Side-chain edits in an antibody Fv against a TetR-like C-terminal domain

A surface that mixes charged and hydrophobic residues poses a chemical problem: a binder must cover the nonpolar groups without stripping water from charges that it cannot pair. The target here, a TetR-like C-terminal domain-containing protein from Enterobacterales, presented such a site across its helices and N-terminal loop.

Target sequence: MKGPDFSGAASLEEELTHRMTYLFHVWRDTPAGKVFTGLLIEMQSTPEAIERFRTEALIPRRIESTEIFERAKIRGEIDLETKISALLDLLYGWSWYRLLTGNLACDDDFNSTIRLIARAGRGD

Starting antibody Fv: VH: EVQLVESGGGLVQPGGSLRLSCAASGYNILLNYMHWVRQAPGKGLEWVGMIDPYKGTTRFNPNFKDRFTISADTSKNTAYLQMNSLRAEDTAVYYCATPAPSSYSLGYWGQGTLVTVSS VL: DIQMTQSPSSLSASVGDRVTITCKSSQSIIPLLFLDSTLAWYQQKPGKAPKLLIYWAFFLNSGVPSRFSGSGSGTDFTLTISSLQPEDFATYYCQQSSYYSSTFGQGTKVEIK

Co-folded model of the target and the binder:
Amino acid sequence: MKGPDFSGAASLEEELTHRMTYLFHVWRDTPAGKVFTGLLIEMQSTPEAIERFRTEALIPRRIESTEIFERAKIRGEIDLETKISALLDLLYGWSWYRLLTGNLACDDDFNSTIRLIARAGRGD
Amino acid sequence: EVQLVESGGGLVQPGGSLRLSCAASGYNILLNYMHWVRQAPGKGLEWVGMIDPYKGTTRFNPNFKDRFTISADTSKNTAYLQMNSLRAEDTAVYYCATPAPSSYSLGYWGQGTLVTVSS
Amino acid sequence: DIQMTQSPSSLSASVGDRVTITCKSSQSIIPLLFLDSTLAWYQQKPGKAPKLLIYWAFFLNSGVPSRFSGSGSGTDFTLTISSLQPEDFATYYCQQSSYYSSTFGQGTKVEIK
């Protein structure tokens, strides 16, 4: 697959689009989507499984995801006061919704949702 | 265009210290991690560590954590690798590298600087 | 820590050959969420810095010829050169990268037969 050519720094929208396109491809075109769906379902059965998921998978990835939005703050694309945790909840929640409802197309609605999330931290 | 230029390599005695520099141009180092990777003569690539120049946080290959430190001076757009207690096995070409946009993969590399540790 | 093992350590091939290099990780590299551990392939010629060929296991870096492709998931990954060209004789490295750390494979040297 060809990757995009970012001459210099990518915008927040471009970075999120590329990363989510990758994730949707993997979930759709490899066993990873079924494995993750199974994990999400199974962890609901015990508090210990939820805690392991939170500490071993979710928290580390949210720290990393936070840095993407922090760099966008440095570039001036979103306000310094923006609640990044809320944007991550929207991004993760939306992507899991798409996975669990069987809609992993990178279509116009996919692009529009990412644009909304990327623009949500703009000032005013 | 992104350019990374390493400097500060040379000959040093065992137990000595050396500071390498990685000067970036066409790219603001605040925008992503800076990595150090080394390659001993005739050997493969070995990841040394990285720094987030914005936060100052570092991560290391465990083999180097106690002897090497990584720092950055964002006003000079430069990252540094401080190497202490050098040993003969630290003889290598040292590269700095930065990820391509939107990936952890090292899309931009410097030319490397040679460090030789010998009596 | 994740270990990366490449196979073969070296190979000899002729121009036009299909070349396959494998890389095996000691732990699964399966993206479950937005930003997971990833796999990349690099080419290195003597006296030169490595050049990124493929990132995220599948994606060609800008300017890389389409004869290069990456595949695999979980623990097993493959770099394929569909028709070897004279400029492709080099050493190839895989790399696992994550937020916390990175590991290179030991390298595969591709030589002229």

All complexes were computational models, and the binding outcomes drawn from them were predicted rather than measured. Each design was compared with its parent sequence, the best obtained up to that point. Residues were numbered sequentially along each chain.

1. Heavy-chain L31G, in CDR-H1, gave a predicted loss. Leucine had rested against target Ile74 and Arg75 and formed a backbone hydrogen bond to Arg71, whereas glycine only grazed Arg71. Removing the side chain probably cost both nonpolar contact and backbone restraint. The edit was discarded.

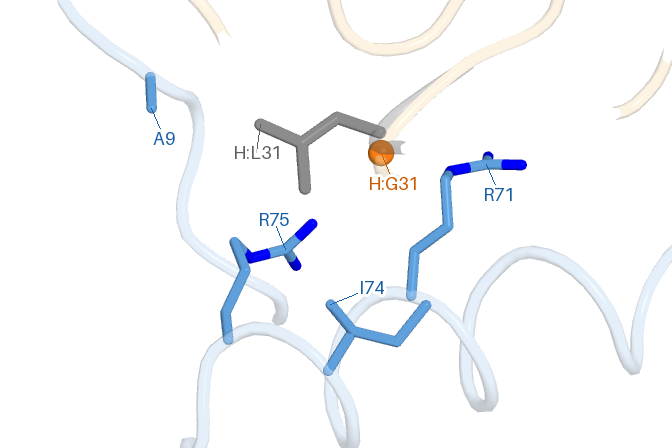
Heavy-chain L31G, with the old side chain in gray, the new residue in orange and target Ala9, Arg71, Ile74 and Arg75 in blue. These views use one predicted model apiece and draw its polar contacts as dashes; the text goes by what most predictions agree on, which may be fewer bonds.

2. Light-chain F58D, in CDR-L2, was predicted to strengthen binding. Phenylalanine had engaged the target only through a backbone hydrogen bond with Met1. Aspartate kept that bond and also lay against target His25, hydrogen-bonding to it, while neighbouring light-chain Phe59 gained contact with the same histidine. A short carboxylate apparently suited the imidazole better than a ring with no polar group. This design became the parent sequence.

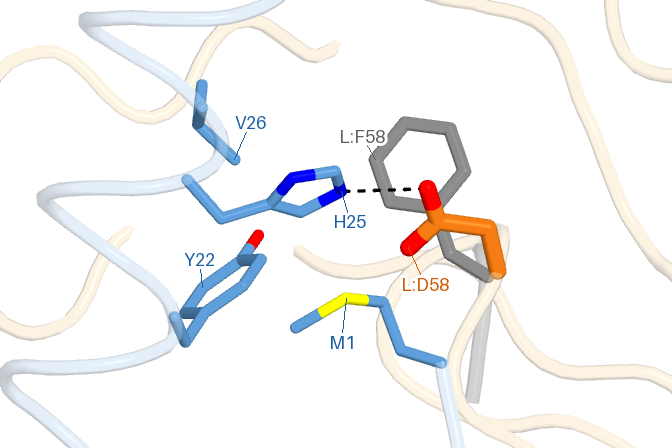
Light-chain F58D with target Met1, Tyr22, His25 and Val26.

3. With heavy-chain Y104R, in CDR-H3, the modelled interface improved. The tyrosine's hydrogen bond to target Glu64 gave way to a salt bridge, and the complementary charge was the likely benefit on this acidic stretch of helix. Elsewhere, light-chain Phe34 gained contact with target Leu23. The edit was carried forward alongside light-chain F58D.

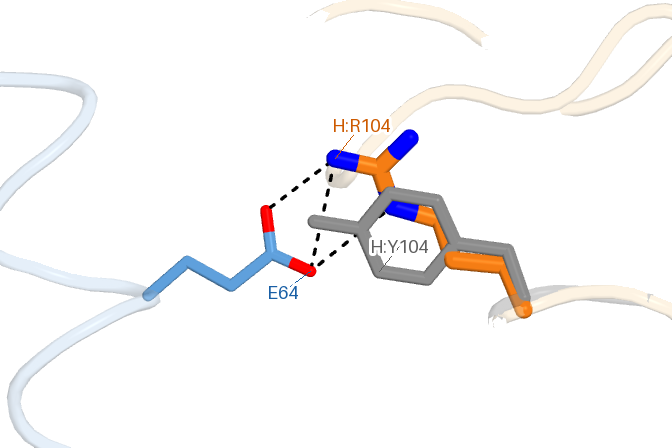
Heavy-chain Y104R with target Glu64.

4. Light-chain F59Y, in CDR-L2, left predicted binding essentially unchanged. Phenylalanine had touched target Met1, His18, Tyr22 and His25, and tyrosine retained all but His25. The shared aromatic ring seemed to do the work, as the added hydroxyl formed no hydrogen bond to the target in this model. The parent sequence was kept.

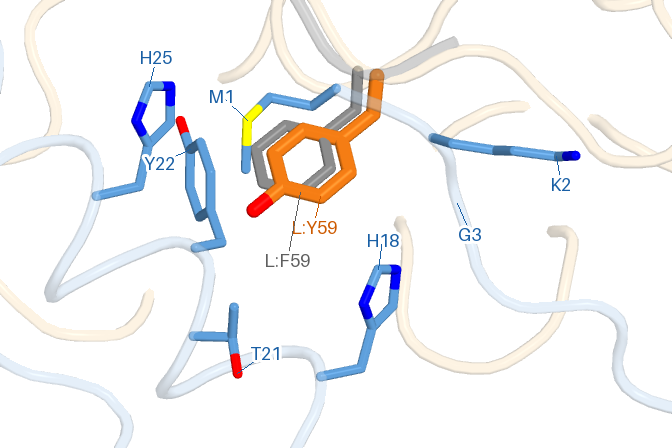
Light-chain F59Y with target Met1, His18, Tyr22 and His25.

5. Light-chain L32M/F34Y/L60G, spanning CDR-L1 and CDR-L2, produced neither a predicted gain nor a loss. Methionine kept the backbone hydrogen bond to target Trp27 and the contact with Val35, exchanging Ala32 for Leu39. Tyrosine stayed against target Met20, Leu23 and Tyr92 and hydrogen-bonded to Ser95, but lacked the phenylalanine's contacts with Arg19, Ser65, Ile68 and Leu91. Glycine preserved the backbone pairing with target Met1 and Gly3, which evidently did not require leucine. The effects may have been individually small or may have cancelled, and none of the edits was retained.

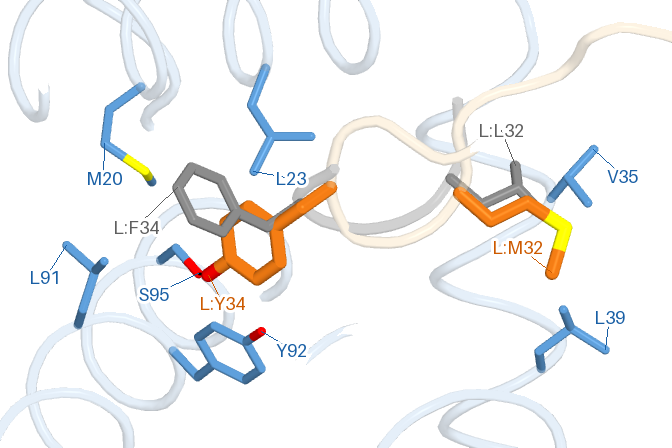
Light-chain L32M/F34Y with target Met20, Leu23, Val35, Leu39, Leu91, Tyr92 and Ser95.

6. After light-chain L35F, in CDR-L1, the modelled interface was about as favourable as before. Leucine had fitted against target Arg19, Glu64, Ser65 and Ile68, while phenylalanine merely brushed Arg61 and Glu64. The reduced contact carried no evident penalty, suggesting that the leucine's packing was not essential. The parent sequence stood.

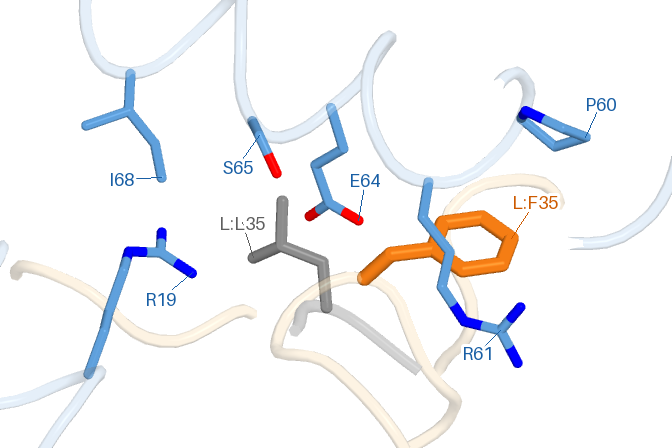
Light-chain L35F with target Arg19, Arg61, Glu64, Ser65 and Ile68.

7. Light-chain D36E, in CDR-L1, made no appreciable difference to predicted binding. Glutamate maintained the aspartate's salt bridge with target Arg61 and added packing against it, while light-chain Phe34 lost contact with target Leu23. Either acid appeared able to reach the flexible arginine. Aspartate was retained.

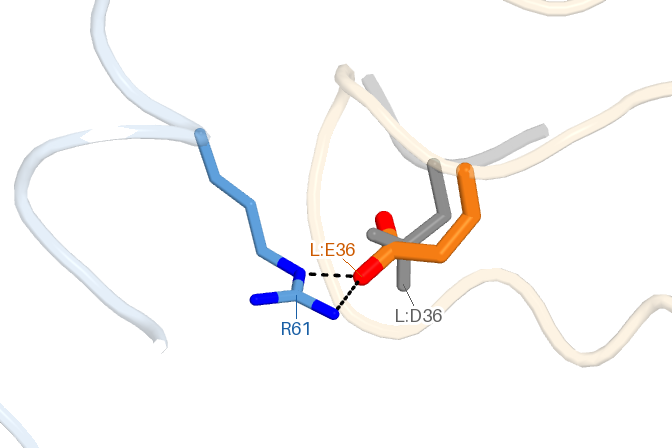
Light-chain D36E with target Arg61.

8. Light-chain F59E was predicted to weaken binding. Of the ring's contacts with target Met1, His18, Tyr22 and His25, glutamate kept only Tyr22. Backbone hydrogen bonds from light-chain Asp58 to target Met1 and from heavy-chain Ser102 to target Arg19 also disappeared. A carboxylate was probably a poor substitute for an aromatic face among these rings, and gains elsewhere, including a salt bridge between heavy-chain Asp52 and target Arg71, did not compensate. The edit was dropped.

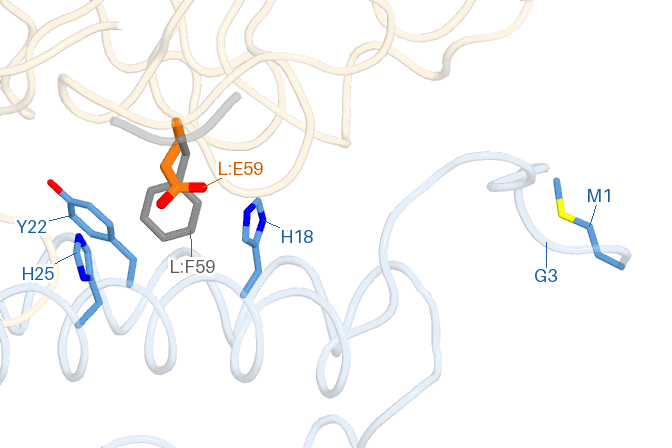
Light-chain F59E with target Met1, Gly3, His18, Tyr22 and His25.

9. Heavy-chain S102T, in CDR-H3, was predicted to be neutral. Like serine, threonine contacted target Glu15 and His18 and made a backbone hydrogen bond to Arg19. It also reached target Phe6, but an extra methyl group presumably buried too little surface to matter. Serine stayed in the parent sequence.

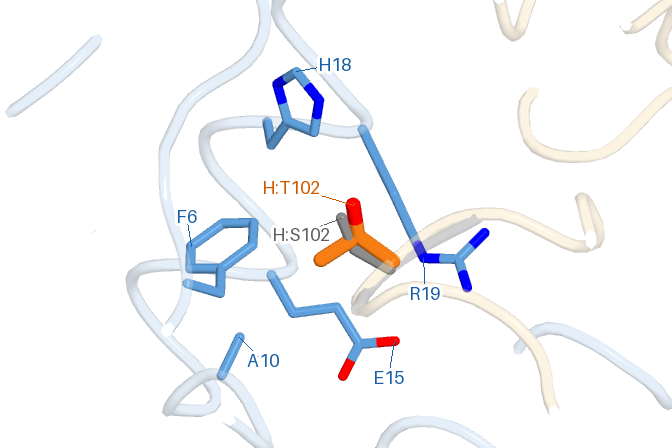
Heavy-chain S102T with target Phe6, Glu15, His18 and Arg19.

10. Heavy-chain K55Y, in CDR-H2, combined with light-chain L35F/D58F, gave a large predicted loss. Lysine had formed salt bridges with target Glu67 and Glu70, whereas tyrosine scarcely reached Glu70. Restoring light-chain Phe58 removed the hydrogen bond to target His25, although the ring lay against Tyr22 and His25. Light-chain Phe35 kept the leucine's contacts here and had been neutral alone. The lost polar interactions were therefore the likelier cause, though their shares could not be separated. All of these edits were discarded.

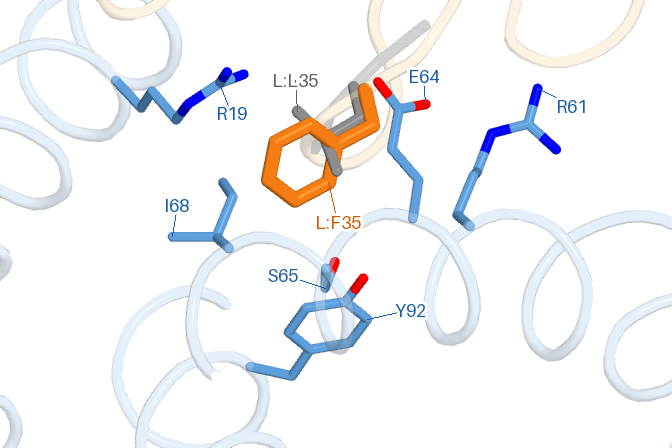
Light-chain L35F with target Arg19, Arg61, Glu64, Ser65, Ile68 and Tyr92.

11. With light-chain F59K, the modelled interface deteriorated sharply. Lysine found no lasting partner where phenylalanine had met target Met1, His18, Tyr22 and His25. The disturbance extended to heavy-chain Lys55, Pro101 and Ser102, which lost interactions with target Glu67, Phe6 and Arg19, respectively. Since both charges had been unfavourable and tyrosine tolerated, the position appeared to need an uncharged aromatic ring. The parent sequence was unchanged.

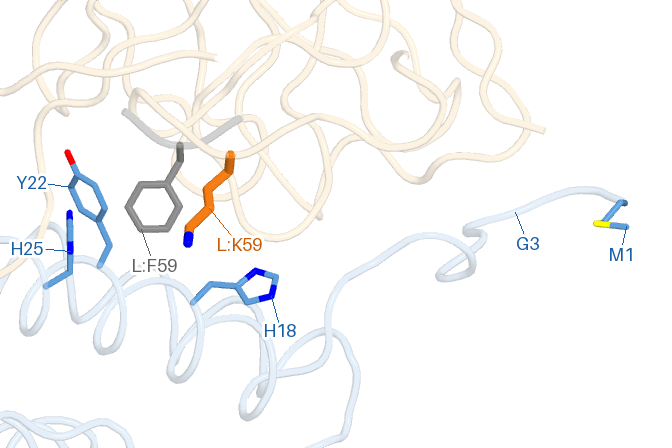
Light-chain F59K with target Met1, Gly3, His18, Tyr22 and His25.

12. Heavy-chain R104Y together with light-chain L35G/D58F was predicted to weaken binding greatly. The salt bridge from heavy-chain position 104 to target Glu64 gave way to a hydrogen bond and packing, and light-chain Phe58 again could not hydrogen-bond to target His25. Glycine gave up the leucine's packing on target Arg19, Glu64, Ser65 and Ile68, leaving only faint contact with Arg61 and Glu64. Reversing two earlier gains plausibly contributed, and glycine may have loosened CDR-L1, but its effect was not isolated. The design was set aside.

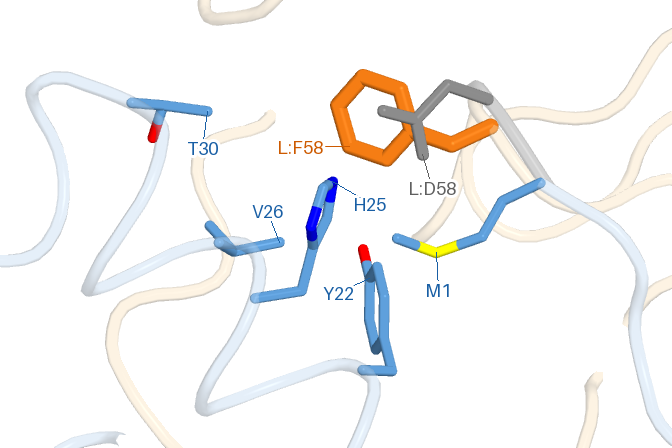
Light-chain D58F with target Met1, Tyr22, His25, Val26 and Thr30.

13. Light-chain Y99K, in CDR-L3, resulted in a predicted loss. Tyrosine had lain across target Ile63, Glu64 and Glu67 and hydrogen-bonded to Glu67. Lysine held no consistent contact despite the nearby acids, so the ring's shape and placement of its hydroxyl seemed more useful here than a complementary charge. Tyrosine was kept.

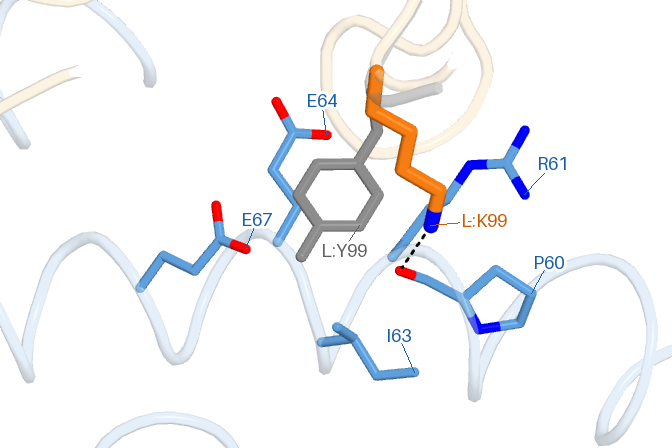
Light-chain Y99K with target Ile63, Glu64 and Glu67.

14. Light-chain D36P caused the modelled interface to deteriorate. The salt bridge with target Arg61 was reduced to a glancing contact, and heavy-chain Lys55 lost its bridge to target Glu67. Because glutamate had been tolerated, the missing negative charge was a likely cause, although proline may also have distorted the loop. The edit was not adopted.

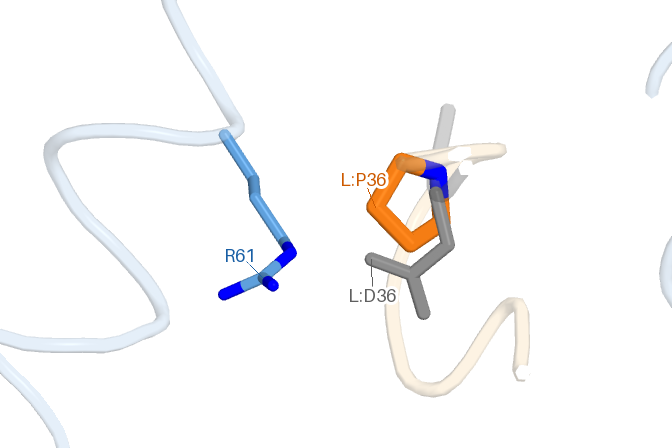
Light-chain D36P with target Arg61.

15. Light-chain L33F/L35V/F59Y yielded a predicted gain. In CDR-L1, Phe33 kept the leucine's contacts with target Phe36, Ala57 and Arg61 and reached Tyr92 in place of Trp96. The smaller light-chain Val35 retained target Glu64 and met Arg61, releasing Arg19, Ser65 and Ile68, while light-chain Phe34 gained a backbone hydrogen bond to target Arg19. Light-chain Tyr59 preserved the phenylalanine's contacts and added a hydrogen bond to the backbone of target Tyr22. As F59Y alone had been neutral, the gain probably arose from repacking of CDR-L1 or from the combination, and no single edit could be credited. All three were retained.

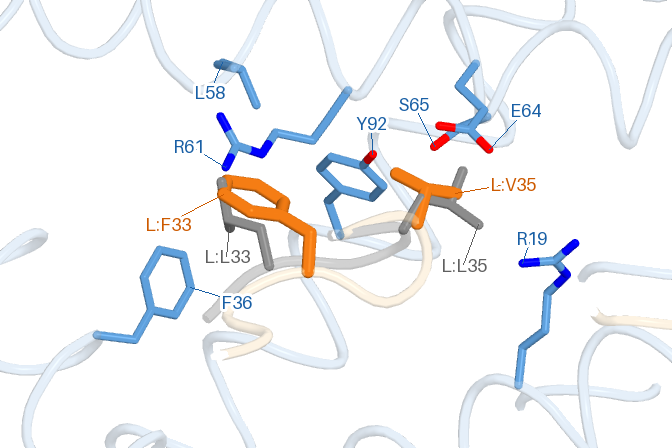
Light-chain L33F/L35V with target Arg19, Phe36, Arg61, Glu64, Ser65 and Tyr92.

Design 15 was the best overall, carrying heavy-chain Y104R and light-chain L33F/L35V/F58D/F59Y. It was predicted to bind far better than the starting Fv, and its interface was modelled with confidence.

Final sequence: VH: EVQLVESGGGLVQPGGSLRLSCAASGYNILLNYMHWVRQAPGKGLEWVGMIDPYKGTTRFNPNFKDRFTISADTSKNTAYLQMNSLRAEDTAVYYCATPAPSSRSLGYWGQGTLVTVSS VL: DIQMTQSPSSLSASVGDRVTITCKSSQSIIPLFFVDSTLAWYQQKPGKAPKLLIYWADYLNSGVPSRFSGSGSGTDFTLTISSLQPEDFATYYCQQSSYYSSTFGQGTKVEIK

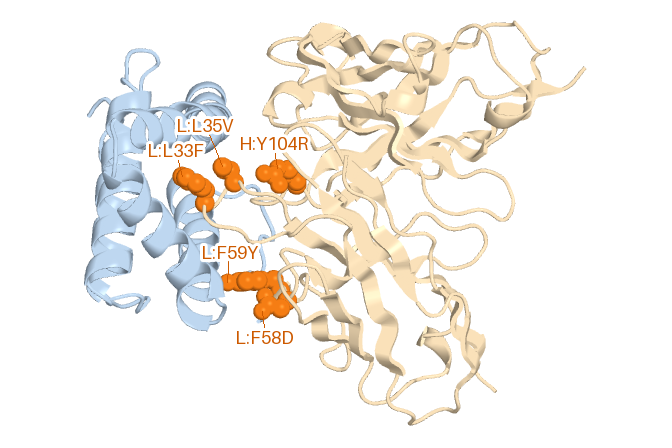
The final complex, with the target in pale blue, the binder in pale orange and side chains that differ from the start as orange spheres.

The predictions favoured a hydrophobic CDR-L1 surrounded by matched polar groups. Light-chain Phe33 lay against target Phe36 and Tyr92, and light-chain Phe34 against target Met20, Leu23, Ile68, Leu91 and Tyr92, while light-chain position 35 accommodated several nonpolar side chains. Aromatic rings were preferred at light-chain position 59, beside target His18 and Tyr22, and at light-chain position 99, where tyrosine also hydrogen-bonded to target Glu67. Heavy-chain position 31 fared better with leucine covering target Ile74 and Arg75.

Charge was favoured where it met a specific partner: arginine at heavy-chain position 104 for target Glu64, either acid at light-chain position 36 for target Arg61, and aspartate at light-chain position 58 for target His25. Heavy-chain Lys55, paired with target Glu67 and Glu70, probably belonged in this group, although it was edited only in combination. The predictions argued against glycine at heavy-chain position 31, proline at light-chain position 36, either charge at light-chain position 59, and lysine at light-chain position 99, even with acidic target residues close by.